Nanobody design against an archaeal DUF4258 protein

The target was a DUF4258 domain-containing protein from a Thermoprotei archaeon, possibly a single domain of it. The binder was a 125-residue nanobody (VHH).

Target sequence: MRIIYSLHALERMRQRGIDKKLVTLCIQDSDKSEEIEGVYRCIKKIDNKVIITIYKQENDKFIVITAYLSSRLHKYLG

Starting nanobody: QVQLVETGGGLVQAGGSLRLSCAASGRTFSIQGIAWFRQAPGTEREFVALILWDGSTNYADSVKGRFVISRDNDKNMAYLQMNSLKSEDTAIYYCGASRTPSSKLIRSGSGIAYWGQGTQVTVSS

Predicted complex (target, then binder):
Amino acid sequence: MRIIYSLHALERMRQRGIDKKLVTLCIQDSDKSEEIEGVYRCIKKIDNKVIITIYKQENDKFIVITAYLSSRLHKYLG
Amino acid sequence: QVQLVETGGGLVQAGGSLRLSCAASGRTFSIQGIAWFRQAPGTEREFVALILWDGSTNYADSVKGRFVISRDNDKNMAYLQMNSLKSEDTAIYYCGASRTPSSKLIRSGSGIAYWGQGTQVTVSS
């Protein structure tokens, strides 16, 4: 599995306090995963928040579009 | 857009062995893992074993040490070698393919995007 980041995505992740380890954990150990037309939203609970990663799968590559944190557990995990 | 076909089921005596095969076709490049599940009459489908694209494996406790999952990426095949079979292993065995690499979602069955039709395994005493 290869995870690809643009410089812009990495910059936004740094500003939000999200490192690549958190994104990798979100993808590899998701609590919930949804797909719409090749774009995936994976969700993992971390403490009292969730990390959400939006990525596109191209063959064996995962291209991260964005990642963010939310305290709205009910919205993302139900 | 992925089709899975299981083969290799049949009747075997307790203590015997069987090897199940799962042939994947279609858009197989999106598959991140293959799993085997089984279902006996009157029960829910239960996880047996999984193998991720990177070769890492995970087994249900009831089959550890007896079953071995493997894959041949070039042939789009996955295999379940079942040794030391017991009567409680009698079930329909299903191959499933996942687009998520999450073992947690695969084990629960919720991460399985495609299912085969199943193959019967019957272990006689």

Numbering runs sequentially along each chain rather than by an antibody scheme. The site ran from a target helix carrying Ile27 and Gln28, through the Asp29–Ser30 loop, into a strand bearing Asp31 to Glu35. Nearby lay Tyr40, Lys44 and the stretch from Gln57 to Phe62. The starting nanobody met this surface with CDR1 and CDR3.

All structures were computed, and every verdict on binding came from a prediction rather than a measurement. Each round mutated the reference, the best design so far, which at first was the starting nanobody.

Round 1. S30N and K104R were made together. The binder's Ser30, in CDR1, had a backbone hydrogen bond to target Gln57, while Lys104, in CDR3, formed salt bridges with target Asp29 and Asp31 near the like-charged Lys44. With these mutations introduced, binding was predicted to weaken. The variant had no reliable pose, and the loss could not be assigned to either change.

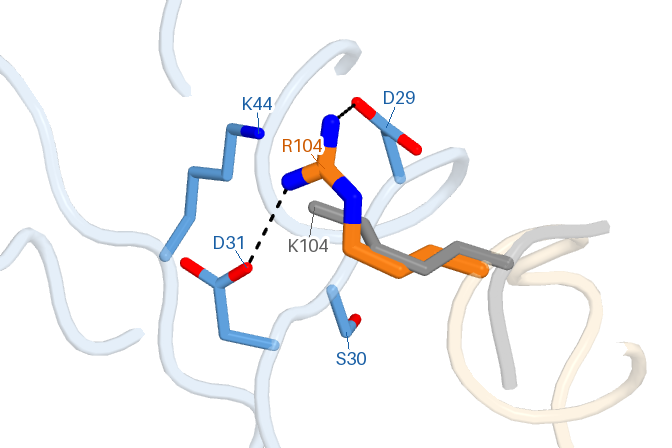
K104R beside target Asp29, Ser30, Asp31 and Lys44, with the old side chain in gray, the new one in orange and target residues in blue. Only one of the repeated predictions is pictured each time, with dashes for its possible hydrogen bonds; only those that persist from model to model count as bonds in the text.

Round 2. R99Y was paired with K104L. Arg99, in CDR3, made a salt bridge with target Glu35 and a hydrogen bond to Tyr40, and Lys104 paired with the target's aspartates. Predicted affinity worsened. No binding mode could be trusted, plausibly because both mutations removed positive charges facing acidic groups.

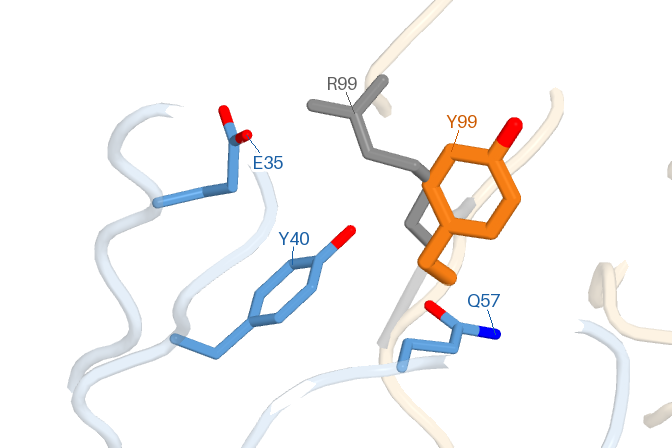
R99Y near target Glu35, Tyr40 and Gln57, with the variant overlaid on the earlier pose.

Round 3. P101F and S102R changed neighbouring CDR3 residues. Pro101 rested against target Ile27, Gln28 and Phe62. Ser102 lay against target Asp29 and Ser30, hydrogen bonding to the latter's backbone. This binder was expected to bind less avidly than the reference. Its placement was uncertain, and either large side chain may have crowded a close fit.

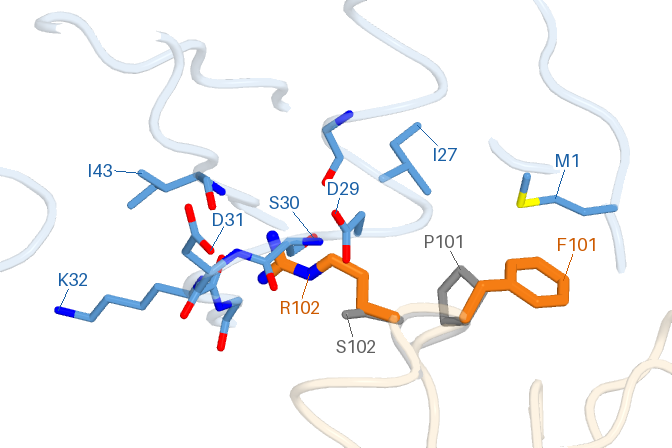
P101F and S102R overlaid on the earlier pose, near target residues including Ile27, Asp29, Ser30 and Asp31.

Round 4. R99Y was tried alone, replacing the arginine that engaged target Glu35 and Tyr40. With tyrosine there, modelled binding weakened, and no dependable pose emerged. Tyrosine can donate a hydrogen bond but cannot offset a carboxylate's charge, so losing the Glu35 salt bridge was a likely cause.

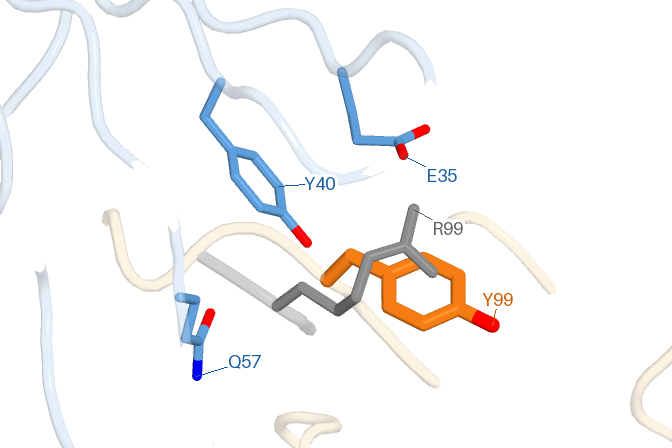
R99Y with target Glu35, Tyr40 and Gln57.

Round 5. K104R was tried alone, at the lysine bridging target Asp29 and Asp31. Computed affinity fell. The complex could not be modelled with confidence, although the positive charge was retained. Arginine's broad, flat guanidinium may have fitted less well than lysine's compact amine between the aspartates and target Lys44.

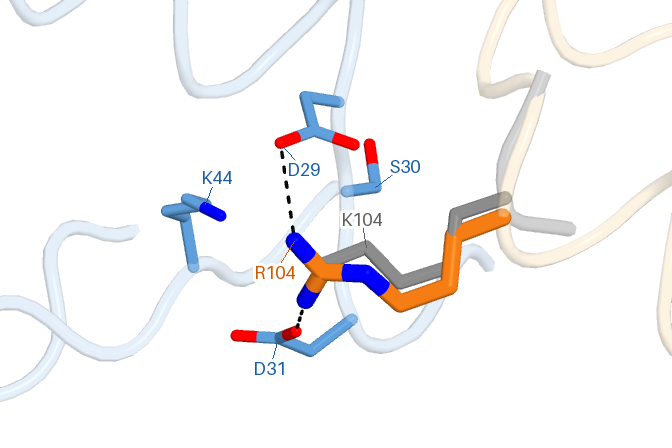
K104R with target Asp29, Ser30, Asp31 and Lys44.

Round 6. P101N was combined with S103W in CDR3. Pro101 contacted target Ile27, Gln28 and Phe62, whereas Ser103 only grazed Gln28. The variant was predicted to bind less avidly than the reference, and its pose was unresolved. Losing proline's rigidity and nonpolar surface could have been responsible, as could adding a bulky indole.

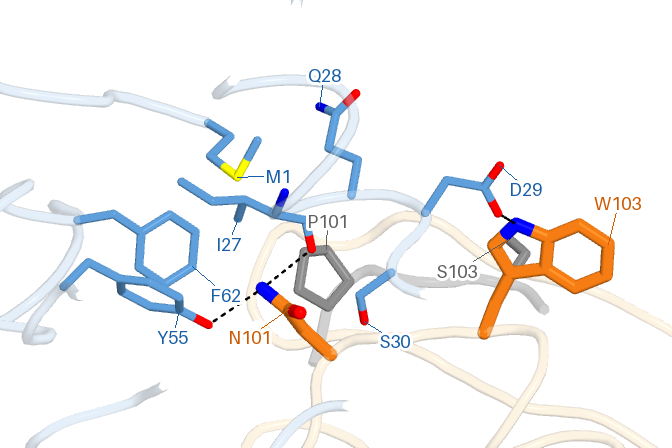
P101N and S103W near target residues including Ile27, Gln28, Asp29 and Phe62.

Round 7. Q32M replaced a CDR1 glutamine that leaned on target Phe62. With methionine introduced, binding was expected to weaken. No credible pose was found. Methionine usually sits well against an aromatic ring, and the contacts did not explain the result.

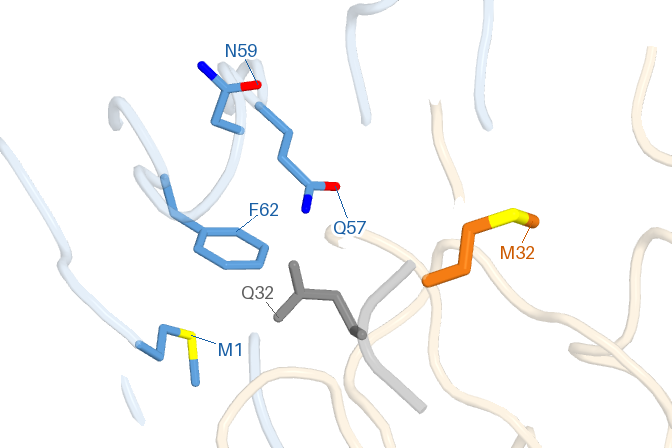
Q32M with target Met1, Gln57, Asn59 and Phe62.

Round 8. Q32N and R99K altered the binder's contact with target Phe62 and its links to Glu35 and Tyr40. Predicted affinity was roughly maintained, and the reference stayed. Lys99 kept the Glu35 salt bridge and lay against Tyr40 without the hydrogen bond. Asn32 still touched Phe62 and hydrogen bonded to target Gln57, while binder Ser30 lost its bond to that residue. Set beside R99Y, this suggested that charge mattered more at position 99 than the bond to Tyr40.

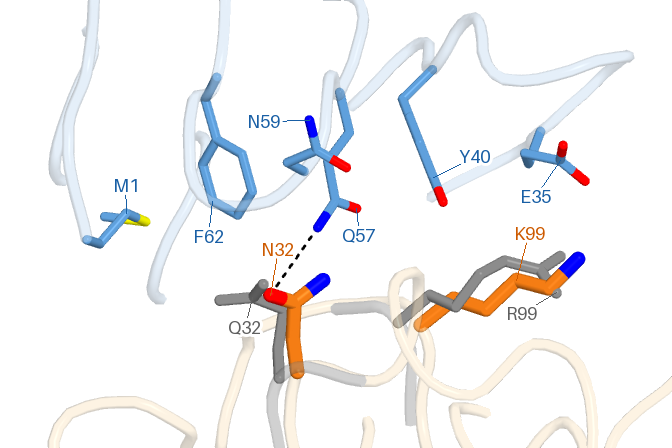
R99K and Q32N with target Met1, Glu35, Tyr40, Gln57, Asn59 and Phe62.

Round 9. S102M replaced the serine that hydrogen bonded to the backbone of target Ser30. This binder was expected to bind less avidly than the reference. It did not settle into a convincing pose. Methionine lacks the hydroxyl and needs more room, and either difference could have mattered so close to the target's loop.

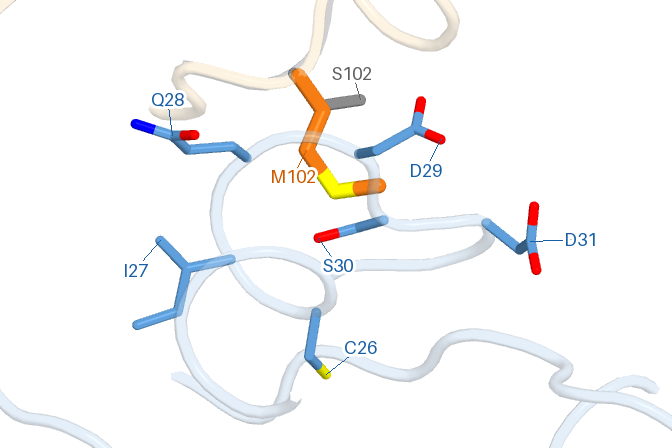
S102M overlaid on the earlier pose, beside target Cys26 through Asp31.

Round 10. Q32F put an aromatic ring in place of the glutamine touching target Phe62. With it introduced, binding was predicted to stay about the same, and the reference was retained. Phe32 made no consistent target contact. Instead, binder Trp53 reached Phe62, and binder Ile31 touched target Asn59 and took over the backbone hydrogen bond to Gln57 from binder Ser30. These neighbours appeared to compensate for the lost contact.

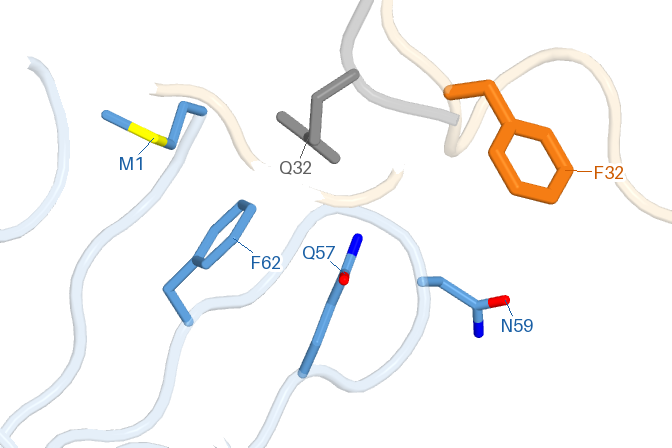
Q32F with target Met1, Gln57, Asn59 and Phe62.

Round 11. R99F and S102K replaced the arginine paired with target Glu35 and the serine bonded to target Ser30. Modelled affinity worsened, with no well-defined pose. The mutations were not separated, but the result fitted the earlier losses on removing the charge at 99 or enlarging residue 102.

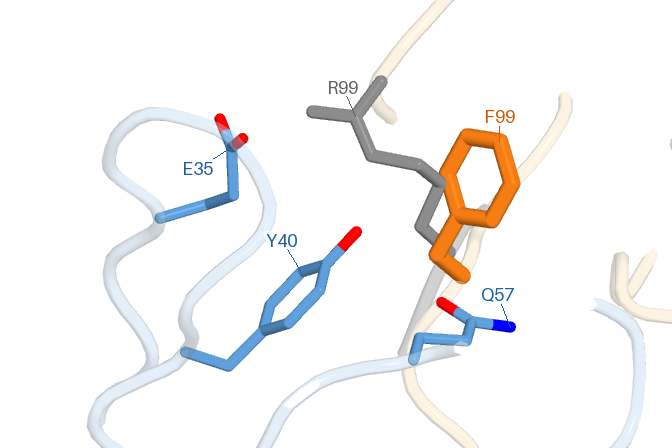
R99F overlaid on the earlier pose, near target Glu35, Tyr40 and Gln57.

Round 12. S30F came with K104T. Binder Ser30 had its backbone bond to target Gln57, and Lys104 its salt bridges to Asp29 and Asp31. The variant was predicted to bind less avidly than the reference and could not be placed reliably. Short, neutral threonine cannot form those bridges, though the phenylalanine may also have contributed.

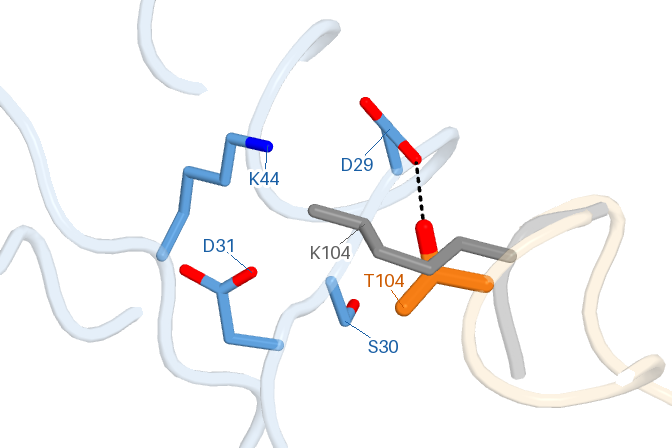
K104T with target Asp29, Ser30, Asp31 and Lys44.

Round 13. L105D changed the CDR3 leucine lying along target Ser30, Asp31, Lys32 and Ser33. With aspartate introduced, computed binding weakened, and the pose became uncertain. The mutation probably sacrificed useful nonpolar packing, and it also brought a negative charge near target Asp31.

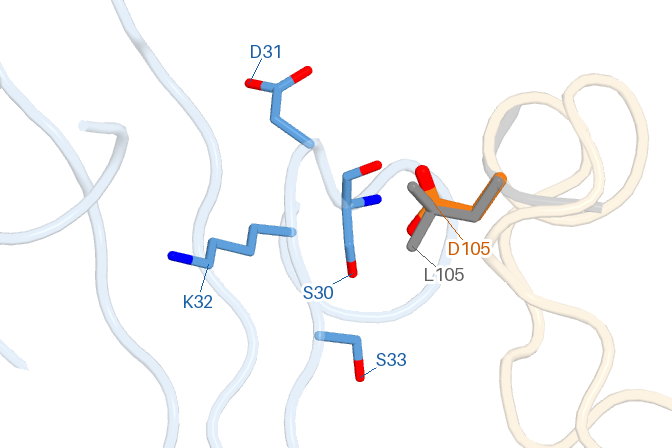
L105D overlaid on the earlier pose, beside target Ser30 through Ser33.

Round 14. S102D replaced the serine nestled against target Asp29 and Ser30. Predicted affinity worsened, and no trustworthy complex resulted. Aspartate is fairly small, but it cannot ordinarily donate a hydrogen bond as serine does, and target Asp29 may have repelled it.

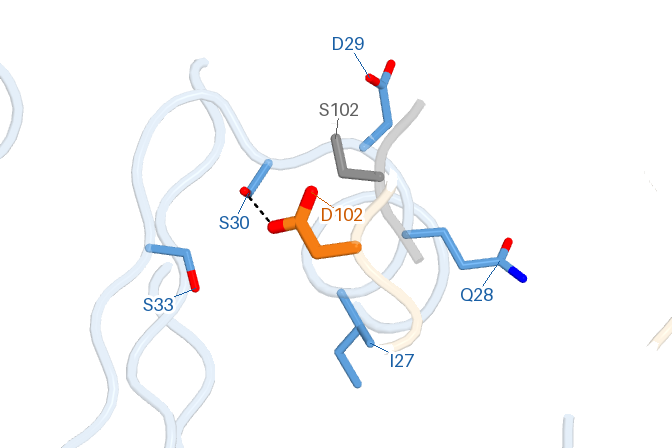
S102D with target Ile27 through Ser30, and Ser33.

Round 15. L105Q substituted a neutral amide for the leucine covering target Ser30 through Ser33. This binder was expected to bind less avidly than the reference, and it lacked a dependable pose. Charge repulsion could not explain this loss, so leucine's nonpolar bulk was the likelier thing missing from both variants at 105.

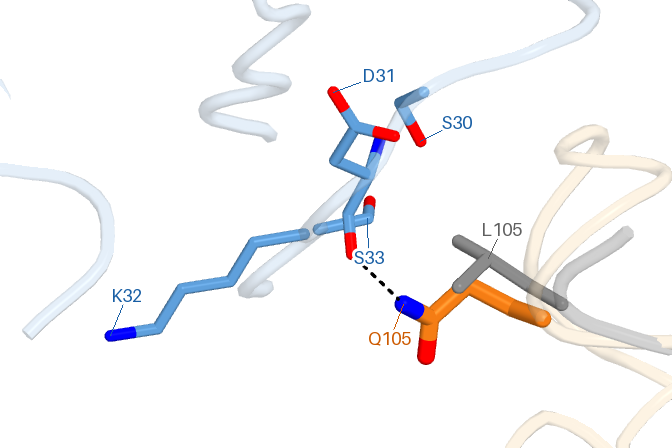
L105Q with target Ser30 through Ser33.

Round 16. I31L in CDR1 was paired with S103R in CDR3. Ile31 had no lasting target contact, and Ser103 only brushed target Gln28. With both introduced, binding was predicted to improve greatly, and this design became the reference. The pose shifted. Leu31 packed against target Gln57, Asp60, Lys61 and Phe62. Arg103 lay against target Gln28 and Asp29, forming a backbone-to-backbone hydrogen bond with the former and a salt bridge with the latter. Binder Ser30 traded its bond to Gln57 for one to Asp60, while Leu52 and Trp53 in CDR2 reached target Gln28 and Arg2, respectively. Binder Gln32 left Phe62, and Pro101 left Ile27. Added packing and charge pairing at two underused positions probably outweighed these losses, but neither mutation was tested alone.

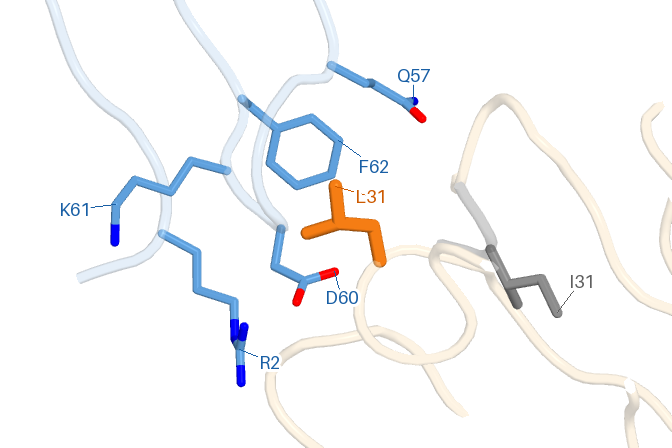
I31L with target Arg2, Gln57, Asp60, Lys61 and Phe62, the old binder overlaid on the new pose.

Round 17. S30R was made in the new reference, where binder Ser30 hydrogen bonded to target Asp60. Computed affinity worsened. Arg30 found no stable partner on the target. Although arginine can pair with aspartate, its long side chain apparently could not reproduce serine's short-range bond.

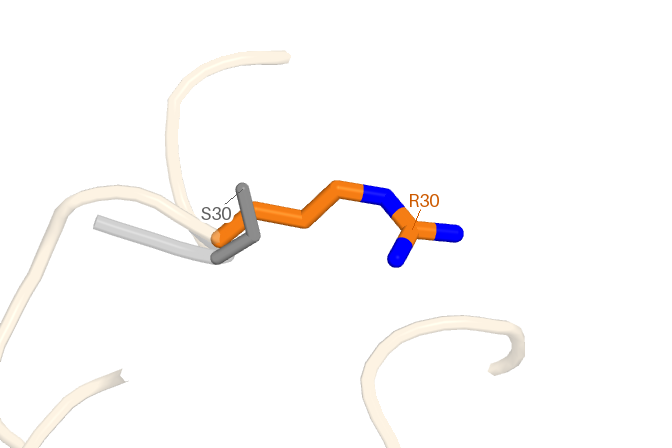
S30R, with the old binder overlaid on the new pose and no target residue near enough to draw.

Round 18. S102D was tried in the reference carrying I31L and S103R, where Ser102 still touched target Asp29 and bonded to the backbone of target Ser30. The variant was predicted to bind far less avidly than the reference, with no credible pose. The added contacts elsewhere did not rescue it, suggesting that the small hydroxyl remained important after the shift.

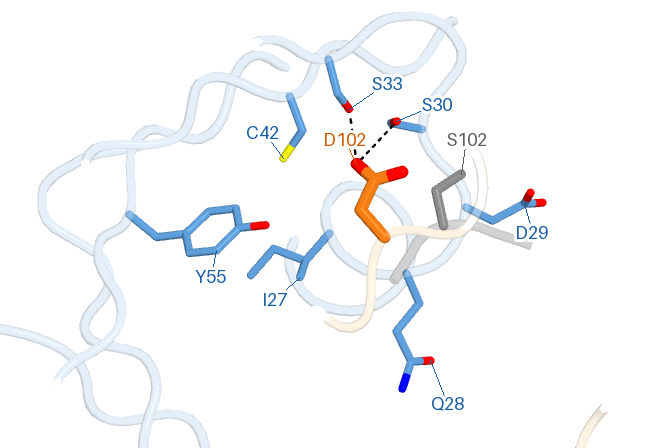
S102D with target Ile27 through Ser30, Ser33, Cys42 and Tyr55.

Round 19. T100F enlarged a CDR3 threonine that touched target Ser33 and Tyr40. With phenylalanine introduced, binding was predicted to improve greatly, and the mutation was kept. Phe100 retained those contacts and extended to target Glu34 and Glu35, while a backbone hydrogen bond from binder Arg99 to target Gln57 was lost. The ring probably gained by covering more of the strand and offering an aromatic partner to Tyr40.

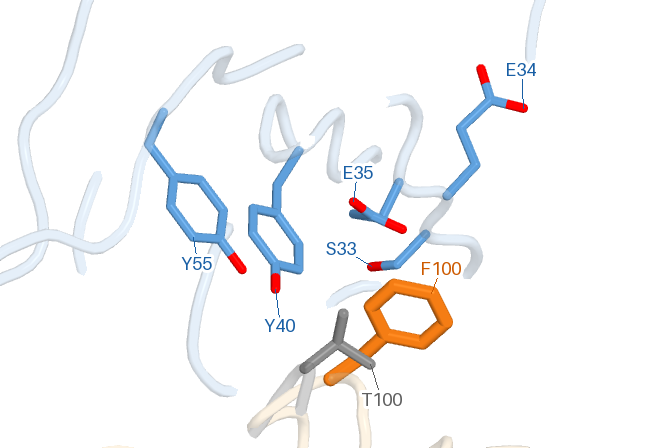
T100F with target Ser33, Glu34, Glu35, Tyr40 and Tyr55.

The best design overall came from round 19 and carried I31L, T100F and S103R. Its interface was modelled with confidence, and its predicted binding was far better than that of the starting nanobody.

Final nanobody: QVQLVETGGGLVQAGGSLRLSCAASGRTFSLQGIAWFRQAPGTEREFVALILWDGSTNYADSVKGRFVISRDNDKNMAYLQMNSLKSEDTAIYYCGASRFPSRKLIRSGSGIAYWGQGTQVTVSS

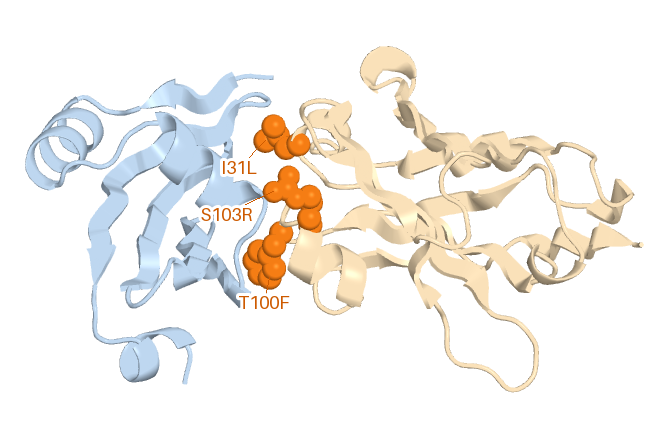
The whole final complex, with the target in pale blue, the binder in pale orange and side chains that differ from the start as orange spheres.

Against this target, the predictions favored positive CDR3 side chains facing the acidic residues: Arg99 at Glu35, Arg103 at Asp29, and Lys104 at Asp29 and Asp31. Lysine appeared tolerable at 99, though only tested alongside Q32N, whereas arginine was a poor substitute at 104. Between these charges they favored a small hydrogen-bonding serine at 102, against target Ser30.

The favored packing came from an aromatic residue at 100, over target Ser33 to Glu35 and Tyr40, and from Leu31, Pro101 and Trp53 around target Phe62. Leu31 and Arg103 were supported only as a pair, and Pro101 was never changed alone. At the edges, binder Ser30 bonded to target Asp60, while Leu52, Trp53 and Asp54 met target Gln28, the last through a hydrogen bond. No mutation at binder position 32 brought a gain.

The predictions argued against an aromatic residue at 99, a long or acidic one at 102, and arginine at 30. They also disfavored polar replacements for Leu105 in the starting pose, although it was not among the final design's main contacts. Overall, they favored preserving the salt bridges and Ser102 while adding contact from positions that had made little use of the target surface.